Q: Which surface of the target, a bacterial winged helix-turn-helix domain-containing protein, does this antibody Fv cover?
Target: MGDSISGRITYKALTLDLEGYKVHVSDQIVDLTQREFELLKILLQNQGRVLSRQTLLNRVWSYDFYGDERIVDTHIKNLRKKLGLDYVETIRGVGYRIDYEIEK
Starting Fv: VH: QVQLQQSGAELMNPGASVKISCKSTGYSITNSYMEWVKQRPGHGLEWMGEIIVLYRKVNHNEKFKGKAIFTADASSNTAYMELSSLTSEDSAVYYCARPRTLRESYILYWGQGTLVTVSA VL: DVLMTQTPLSLPVSLGDQASISCRSSQTLDAGPGDTEVEWYLQKPGQSPKLLIYKVSNRASGVPDRVSGSGSGTDFTLKISRVEAEDLGVYYCFQSEHIPLTFGGGTKLEIK

In silico complex, binder last:
């Protein structure tokens, strides 16, 4: 359950503008590809859930993709590199997760 | 402060099975990996596999698939490894080990080890 | 499988010497910036392994500054600037990016 008010998602240092396709890390714009943006968005919209590589592939690459689901891994690596953050967690053998925000 | 306490040494006959327990105190095992590591004298450390308790997922080293079974009981905060069809090759110290949570992949806490000796 | 090749297998030193241990992976380890999962452990005789370095270069709690890790890609190094008696034992590198997780073969740091 993402908290998207006015087409915006906030999570710790991240701010996503869903309408403008813009991402800020602590007020700095980060230039993501469309695939990277969509991966980040779906992970944030599903906080606390682990999304399998196949789920991510289906949701972000849609149905025309007939390739190795490991392309998801490559894009997650690039996304982490661009963000400089450790919010996207790998759960070995299961998939990827952004966990619930830690409260006080 | 996580402490991992393993069951005691076992002297086993060939062909038998043995079940090693690993009780975690401190953080719950549910939100963590539990790793199992074999160490034969003079052979170094060898990763056998892991269980992710929250998702009931086991990841095996293929070498130990069919030899080792990993289970856990969240209510007692205890993980288990069962070794079957024991041979002299299974004589080793077995460690349970874990990171703090699923957030980290690196092992931080180690049990004291359980010596299994399979008589010739 | 990612093979972790450790050299040397035995490293005799005098106290106060610098020690350097190499670990080479059979494929690139690069989960992202600051996310390369290469660890170093020390096992003293009769004891369980103890974490020294995580994610290539981060010291675990209680590990002195004289112990450092570095590397990227396929080449990783552990250095001890001034060996003390408490540093003696067997060092293992480890990768946790790819299943199966794999240890290096170990390096015994011992007194000449």
């Amino acid at each position: 359950m993402g908290d998207s008010i006015s087409g915006r998602i906030t999570y710790k240092a991240l701010t996503l503008d869903l309408e403008g396709y813009k991402v800020h890390v602590s007020d700095q714009i980060v230039d993501l590809t469309q695939r990277e943006f969509e991966l980040l968005k779906i992970l944030l919209q599903n906080q606390g859930r682990v999304l399998s590589r196949q789920t991510l592939l289906n949701r972000v690459w849609s149905y025309d993709f007939y390739g190795d689901e490991r392309i998801v891994d490559t894009h997650i690596k690039n996304l982490r590199k661009k963000l400089g953050l450790d919010y996207v967690e790998t759960i070995r053998g299961v998939g990827y997760r952004i966990d619930y925000e830690i409260e006080k | 402060q996580v402490q991992l306490q393993q069951s005691g040494a076992e002297l086993m006959n060939p062909g038998a099975s043995v079940k090693i327990s690993c009780k975690s105190t401190g953080y719950s095992i549910t939100n963590s990996y539990m790793e199992w590591v074999k160490q034969r004298p003079g052979h170094g450390l060898e990763w056998m596999g892991e269980i992710i308790v929250l998702y009931r997922k086991v990841n095996h080293n293929e070498k130990f698939k069919g030899k080792a079974i990993f289970t856990a009981d969240a209510s007692s905060n205890t993980a288990y490894m069962e070794l079957s069809s024991l041979t002299s090759e299974d004589s080793a110290v077995y460690y349970c080990a874990r990171p703090r949570t699923l957030r980290e992949s690196y092992i931080l806490y180690w049990g004291q080890g359980t010596l299994v000796t399979v008589s010739a | 499988d990612v093979l972790m090749t450790q050299t040397p297998l035995s490293l005799p030193v005098s106290l106060g010497d610098q020690a350097s241990i190499s670990c080479r992976s059979s494929q690139t380890l690069d989960a992202g910036p600051g996310d390369t999962e290469v660890e170093w452990y020390l096992q003293k005789p009769g004891q369980s392994p103890k974490l020294l370095i995580y994610k290539v270069s981060n010291r675990a709690s209680g590990v002195p500054d004289r112990v450092s890790g570095s590397g990227s890609g396929t080449d990783f190094t552990l250095k001890i600037s001034r060996v003390e008696a408490e540093d003696l034992g067997v060092y293992y590198c480890f990768q946790s990016e790819h299943i199966p997780l794999t240890f290096g073969g170990g390096t015994k740091l011992e007194i000449k």

A: The heavy chain (HC) covers the target's strand and loop residues from E89 to R97, plus V50 and D86. The light chain (LC) meets target R92 and the helix bearing K77 and K81. Numbering is sequential along each chain, with no antibody scheme. All structures and binding changes here are predictions, not measurements.

Q: The starting Fv is the first incumbent. Is LC A31L predicted to bind more poorly?

A: No, about equally. The CDR-L1 alanine only grazes target K77 and R80, and leucine grazes just K77, so the added bulk seems to find little to grip.

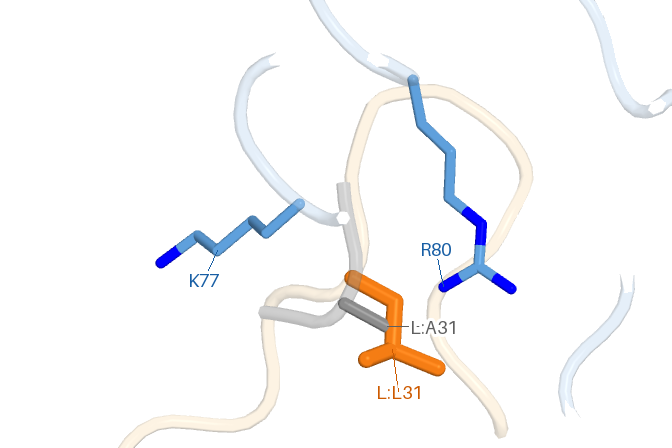
LC A31L beside target K77 and R80, with the old side chain gray, the new one orange and target residues blue. The close-ups each come from a single predicted structure, whose polar contacts are dashed; the discussion ignores those that don't recur across predictions.

Q: Assume HC I52V is introduced. Is binding predicted to drop?

A: No, it's predicted to rise, making this the incumbent. In CDR-H2, isoleucine brushes target I91, R92 and V94, and valine only I91 and R92. HC Y55 gains contact with target V94, so the smaller side chain may let its neighbor settle closer.

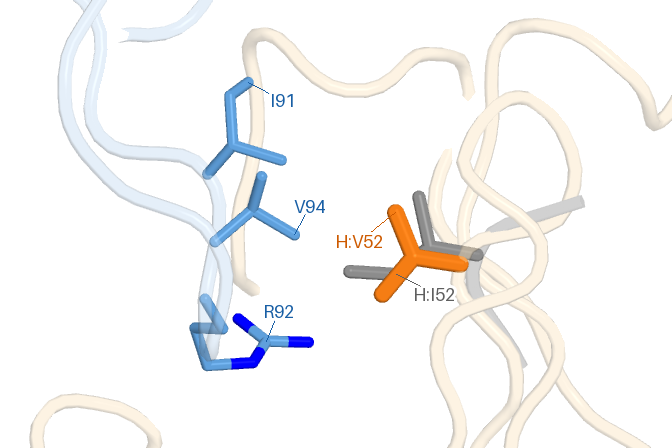
HC I52V with target I91, R92 and V94.

Q: Quick check on the prediction for HC S105L: gain, loss, or wash?

A: A wash. This CDR-H3 position hydrogen-bonds to target R92 through its backbone, which leucine can do too. Leucine also rests against R92, and LC A31 and S96 add backbone bonds to target R80 and R92 respectively, without evident benefit.

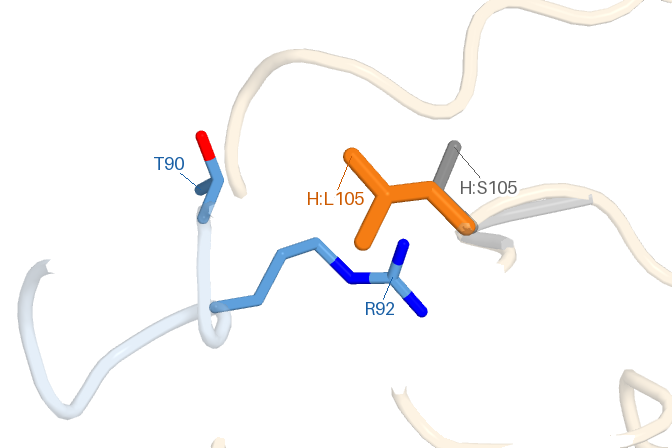
HC S105L with target T90 and R92.

Q: Any predicted binding penalty from LC D30W?

A: None, and no bonus either. The CDR-L1 aspartate forms a salt bridge with target K77. Tryptophan trades it for a backbone hydrogen bond to K77 and lies along both K77 and K81, perhaps an even exchange.

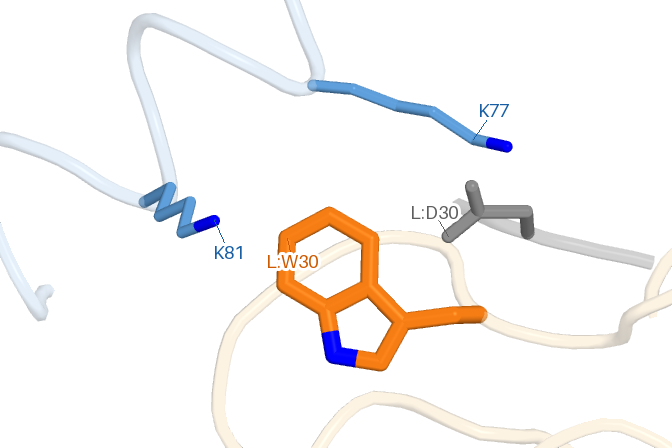
LC D30W with target K77 and K81.

Q: Is HC Y55N modelled as a poorer binder than the incumbent?

A: Yes, far poorer. The CDR-H2 tyrosine covers a hydrophobic patch of target V50, I91 and V94. Small, polar asparagine probably cannot do that, though the variant has no reliable modelled position to inspect.

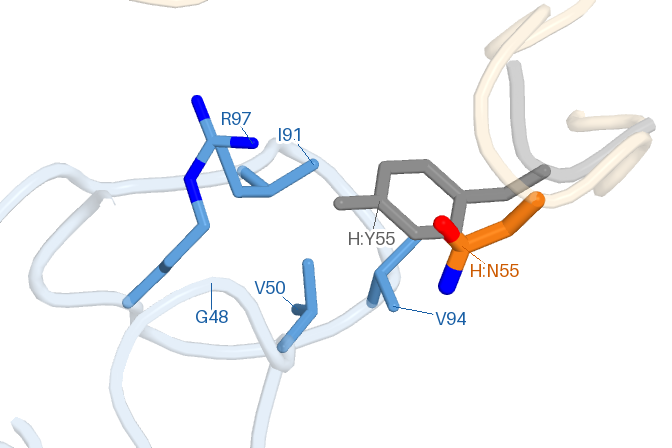
HC Y55N with target V50, I91, V94 and R97.

Q: Suppose the next round brings LC A31G. Does predicted binding fall?

A: No, it stays level. Alanine skims target K77, whereas glycine skims R80. As with leucine, changing the amount of nonpolar side chain here appears to matter little.

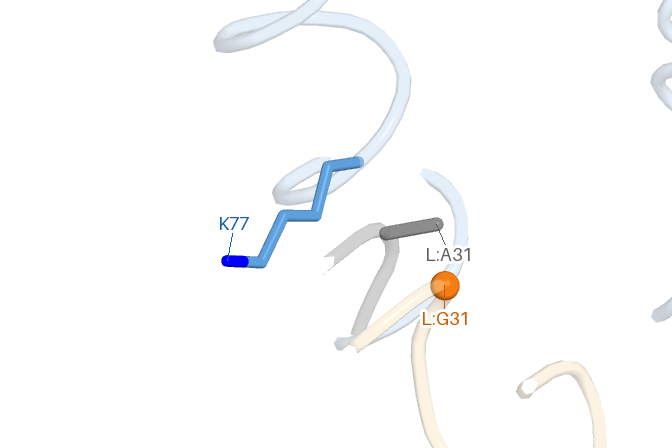
LC A31G with target K77.

Q: HC S105R: a predicted gain, loss, or wash?

A: A wash. Arginine keeps serine's backbone bond to target R92 and leans against T90 and R92. The main chain seems to supply what counts here.

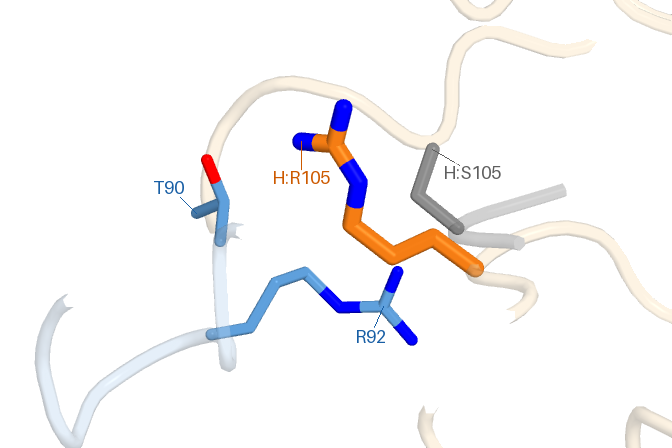
HC S105R with target T90 and R92.

Q: Does HC Y33L carry a predicted penalty?

A: Yes, a large one. The CDR-H1 tyrosine lies against target R92 and hydrogen-bonds to its backbone. Leucine has neither the flat ring nor the hydroxyl, a plausible cause, although its complex cannot be modelled with confidence.

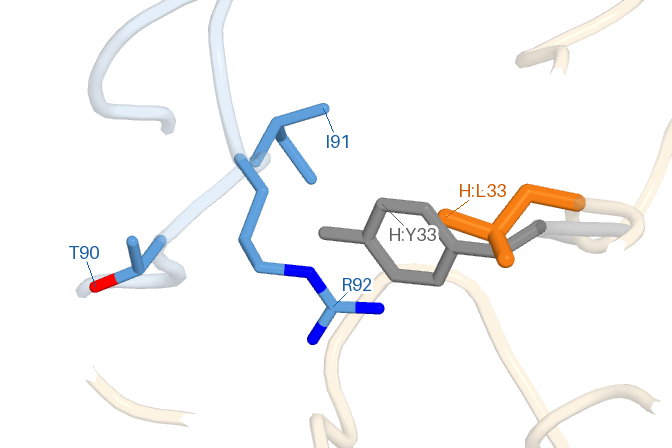
HC Y33L, laid onto the earlier design's pose, with target T90, I91 and R92.

Q: Is HC Y33N expected to bind less well than the incumbent?

A: Yes, much less well, and how it sits is uncertain. Asparagine can form hydrogen bonds, but is probably too short to replace tyrosine's hold on target R92.

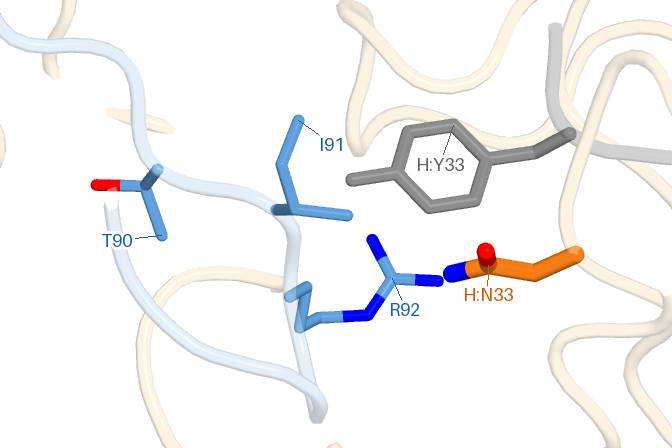
HC Y33N with target T90, I91 and R92.

Q: Assume HC Y33H instead. Is binding predicted to drop?

A: Yes, it's predicted to drop. Histidine keeps both kinds of contact with target R92, but the surroundings shift. HC N59 and LC I99 lose their contacts with R92, while HC S105 gains a hydrogen bond to it. The smaller ring may be only a partial substitute.

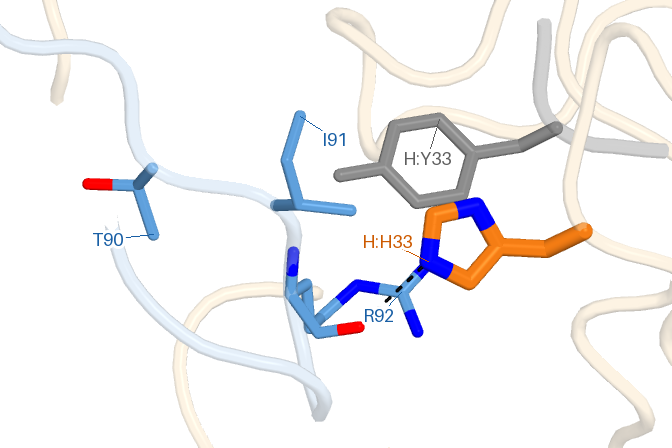
HC Y33H with target T90, I91 and R92.

Q: And the prediction for HC Y33T: gain, loss, or wash?

A: A large loss, with no dependable binding geometry. Threonine has a hydroxyl, but presumably holds it too near the main chain to reach target R92 as tyrosine does.

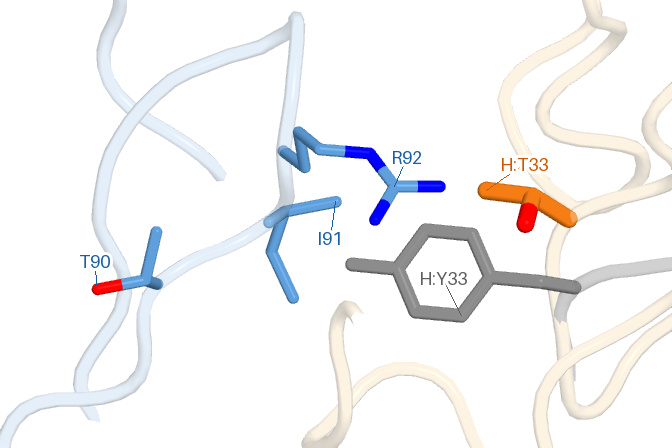
HC Y33T with target T90, I91 and R92.

Q: Any computed penalty from LC P33G?

A: None; it's a predicted bonus, and this becomes the incumbent. The CDR-L1 proline rests on target K81, while glycine only brushes R80 and K81. LC A31 and S96 gain backbone bonds to target R80 and R92, but those also appear with HC S105L, which brings no benefit. The contacts leave the gain unexplained, though glycine may free the loop to adjust.

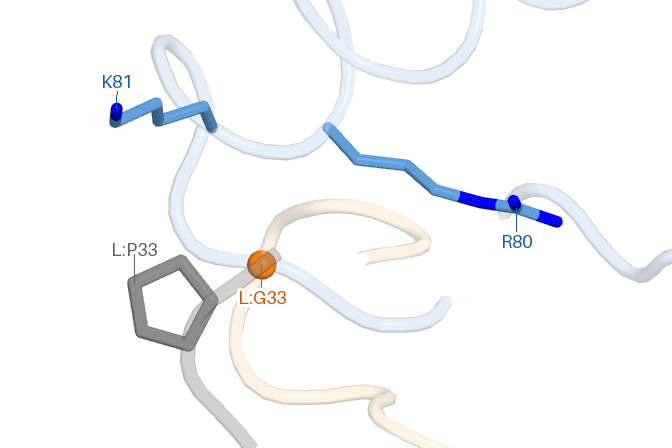
LC P33G, with the old binder laid onto the new pose, beside target R80 and K81.

Q: Is LC D35R predicted to be a poorer binder?

A: No, a better one, and it is carried forward. The CDR-L1 aspartate sits loosely by target R80 and the like-charged D86. Arginine contacts both and forms a salt bridge with D86, as LC K55 now does too. That pairing apparently outweighs the nearby positive charge of target R80 and the loss of HC R103's bridge to target E89.

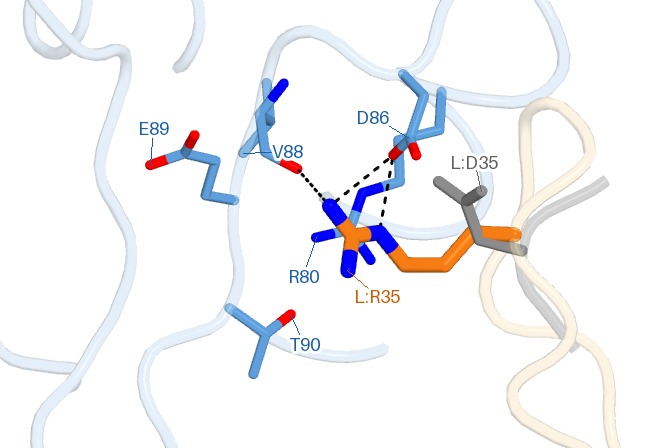
LC D35R with target R80, D86 and E89.

Q: Say LC A31E is added. Does modelled binding go down?

A: No, it goes up, giving a new incumbent. Alanine's backbone bond to target R80 disappears, and glutamate only grazes K77 and R80, while HC R103 gains a hydrogen bond to target Y100's backbone. A negative charge near that basic helix could help, but no direct salt bridge supports this. The loop also differs from when leucine and glycine are tried.

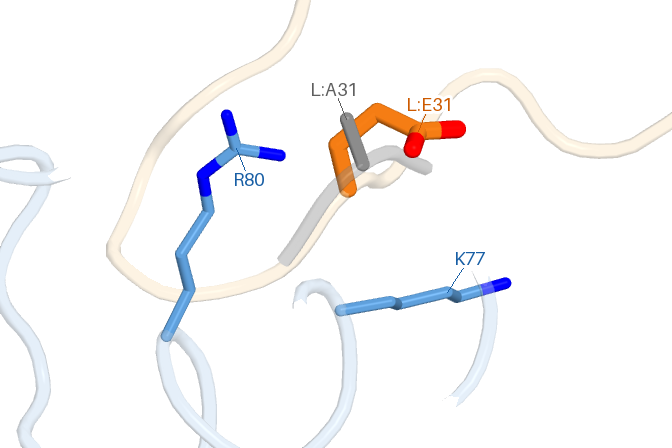
LC A31E with target K77 and R80.

Q: Quick check on HC Y33E: predicted gain, loss, or wash?

A: A loss. Glutamate forms a salt bridge with target R92 but gives up tyrosine's ring contact and its bond to the R92 backbone. HC E35 and E50 already pair with that arginine, so another acid may add little.

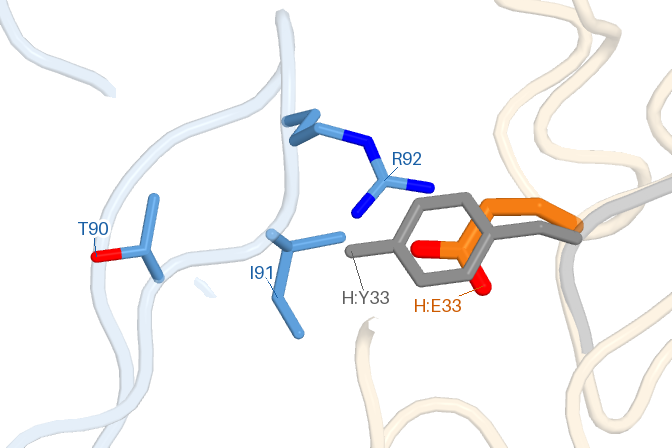
HC Y33E with target T90, I91 and R92.

Q: Is there a predicted penalty for HC R103F?

A: Yes, a heavy one. In the incumbent, this CDR-H3 arginine forms a salt bridge with target D99, touches I102 and bonds to Y100's backbone. Phenylalanine lies against target R97 instead, and backbone bonds from HC S105 to target R92 and LC D30 to target K77 vanish. An uncharged ring apparently cannot replace that polar anchor.

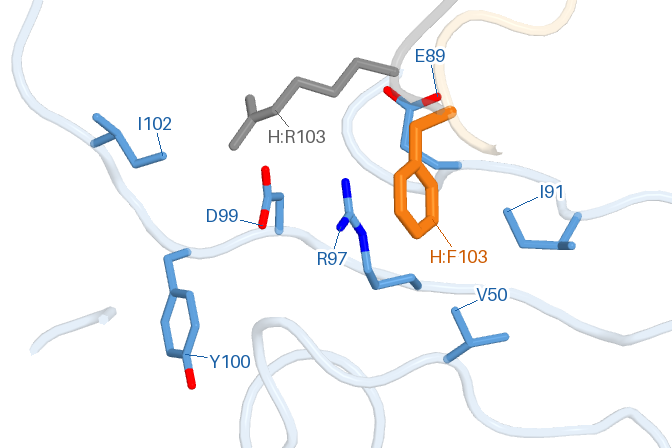
HC R103F with target R97, D99, Y100 and I102.

Q: Is HC S105K expected to bind more poorly than the incumbent?

A: No, equivalently. Lysine retains the backbone bond to target R92 and adds a hydrogen bond to target T90's backbone. As with leucine and arginine, the side chain seems to make little difference.

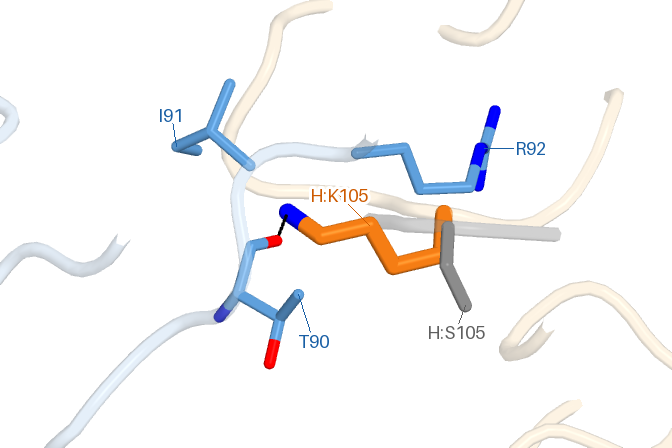
HC S105K with target T90, I91 and R92.

Q: Which design comes out best overall?

A: The one carrying HC I52V and LC A31E+P33G+D35R. It is predicted to bind far better than the starting Fv, with a confidently modelled interface.
Final Fv: VH: QVQLQQSGAELMNPGASVKISCKSTGYSITNSYMEWVKQRPGHGLEWMGEIVVLYRKVNHNEKFKGKAIFTADASSNTAYMELSSLTSEDSAVYYCARPRTLRESYILYWGQGTLVTVSA VL: DVLMTQTPLSLPVSLGDQASISCRSSQTLDEGGGRTEVEWYLQKPGQSPKLLIYKVSNRASGVPDRVSGSGSGTDFTLKISRVEAEDLGVYYCFQSEHIPLTFGGGTKLEIK

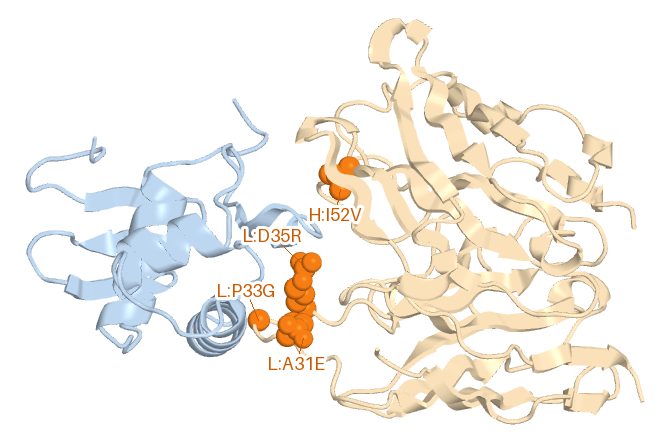
The whole final complex, with the target pale blue, the binder pale orange and side chains that differ from the start as orange spheres.

Q: What does this target want from a binder?

A: The predictions favor enclosing target R92. HC E35 and E50 pair with its charge, LC I99 and L101 flank it, and HC Y33 lies against it while bonding to its backbone. Only the tyrosine among these is varied, and every replacement fares worse. Histidine and glutamate, which retain some hold on R92, cost less than leucine, asparagine or threonine.

They also favor tyrosine at HC 55 over the hydrophobic patch of target V50 and V94, with valine at HC 52. The target's acidic residues suit arginines: LC R35 for D86 and HC R103 for D99. Near the basic helix, the preferences are glutamate at LC 31 and glycine at LC 33, whose backbone bonds to that of target R80 in the final model, although the reasons are less certain.

Avoid swapping either tyrosine for a smaller side chain, or HC R103 for an uncharged ring. Extra bulk at HC 105 or LC 30 is tolerated, but the added contacts bring no predicted gain.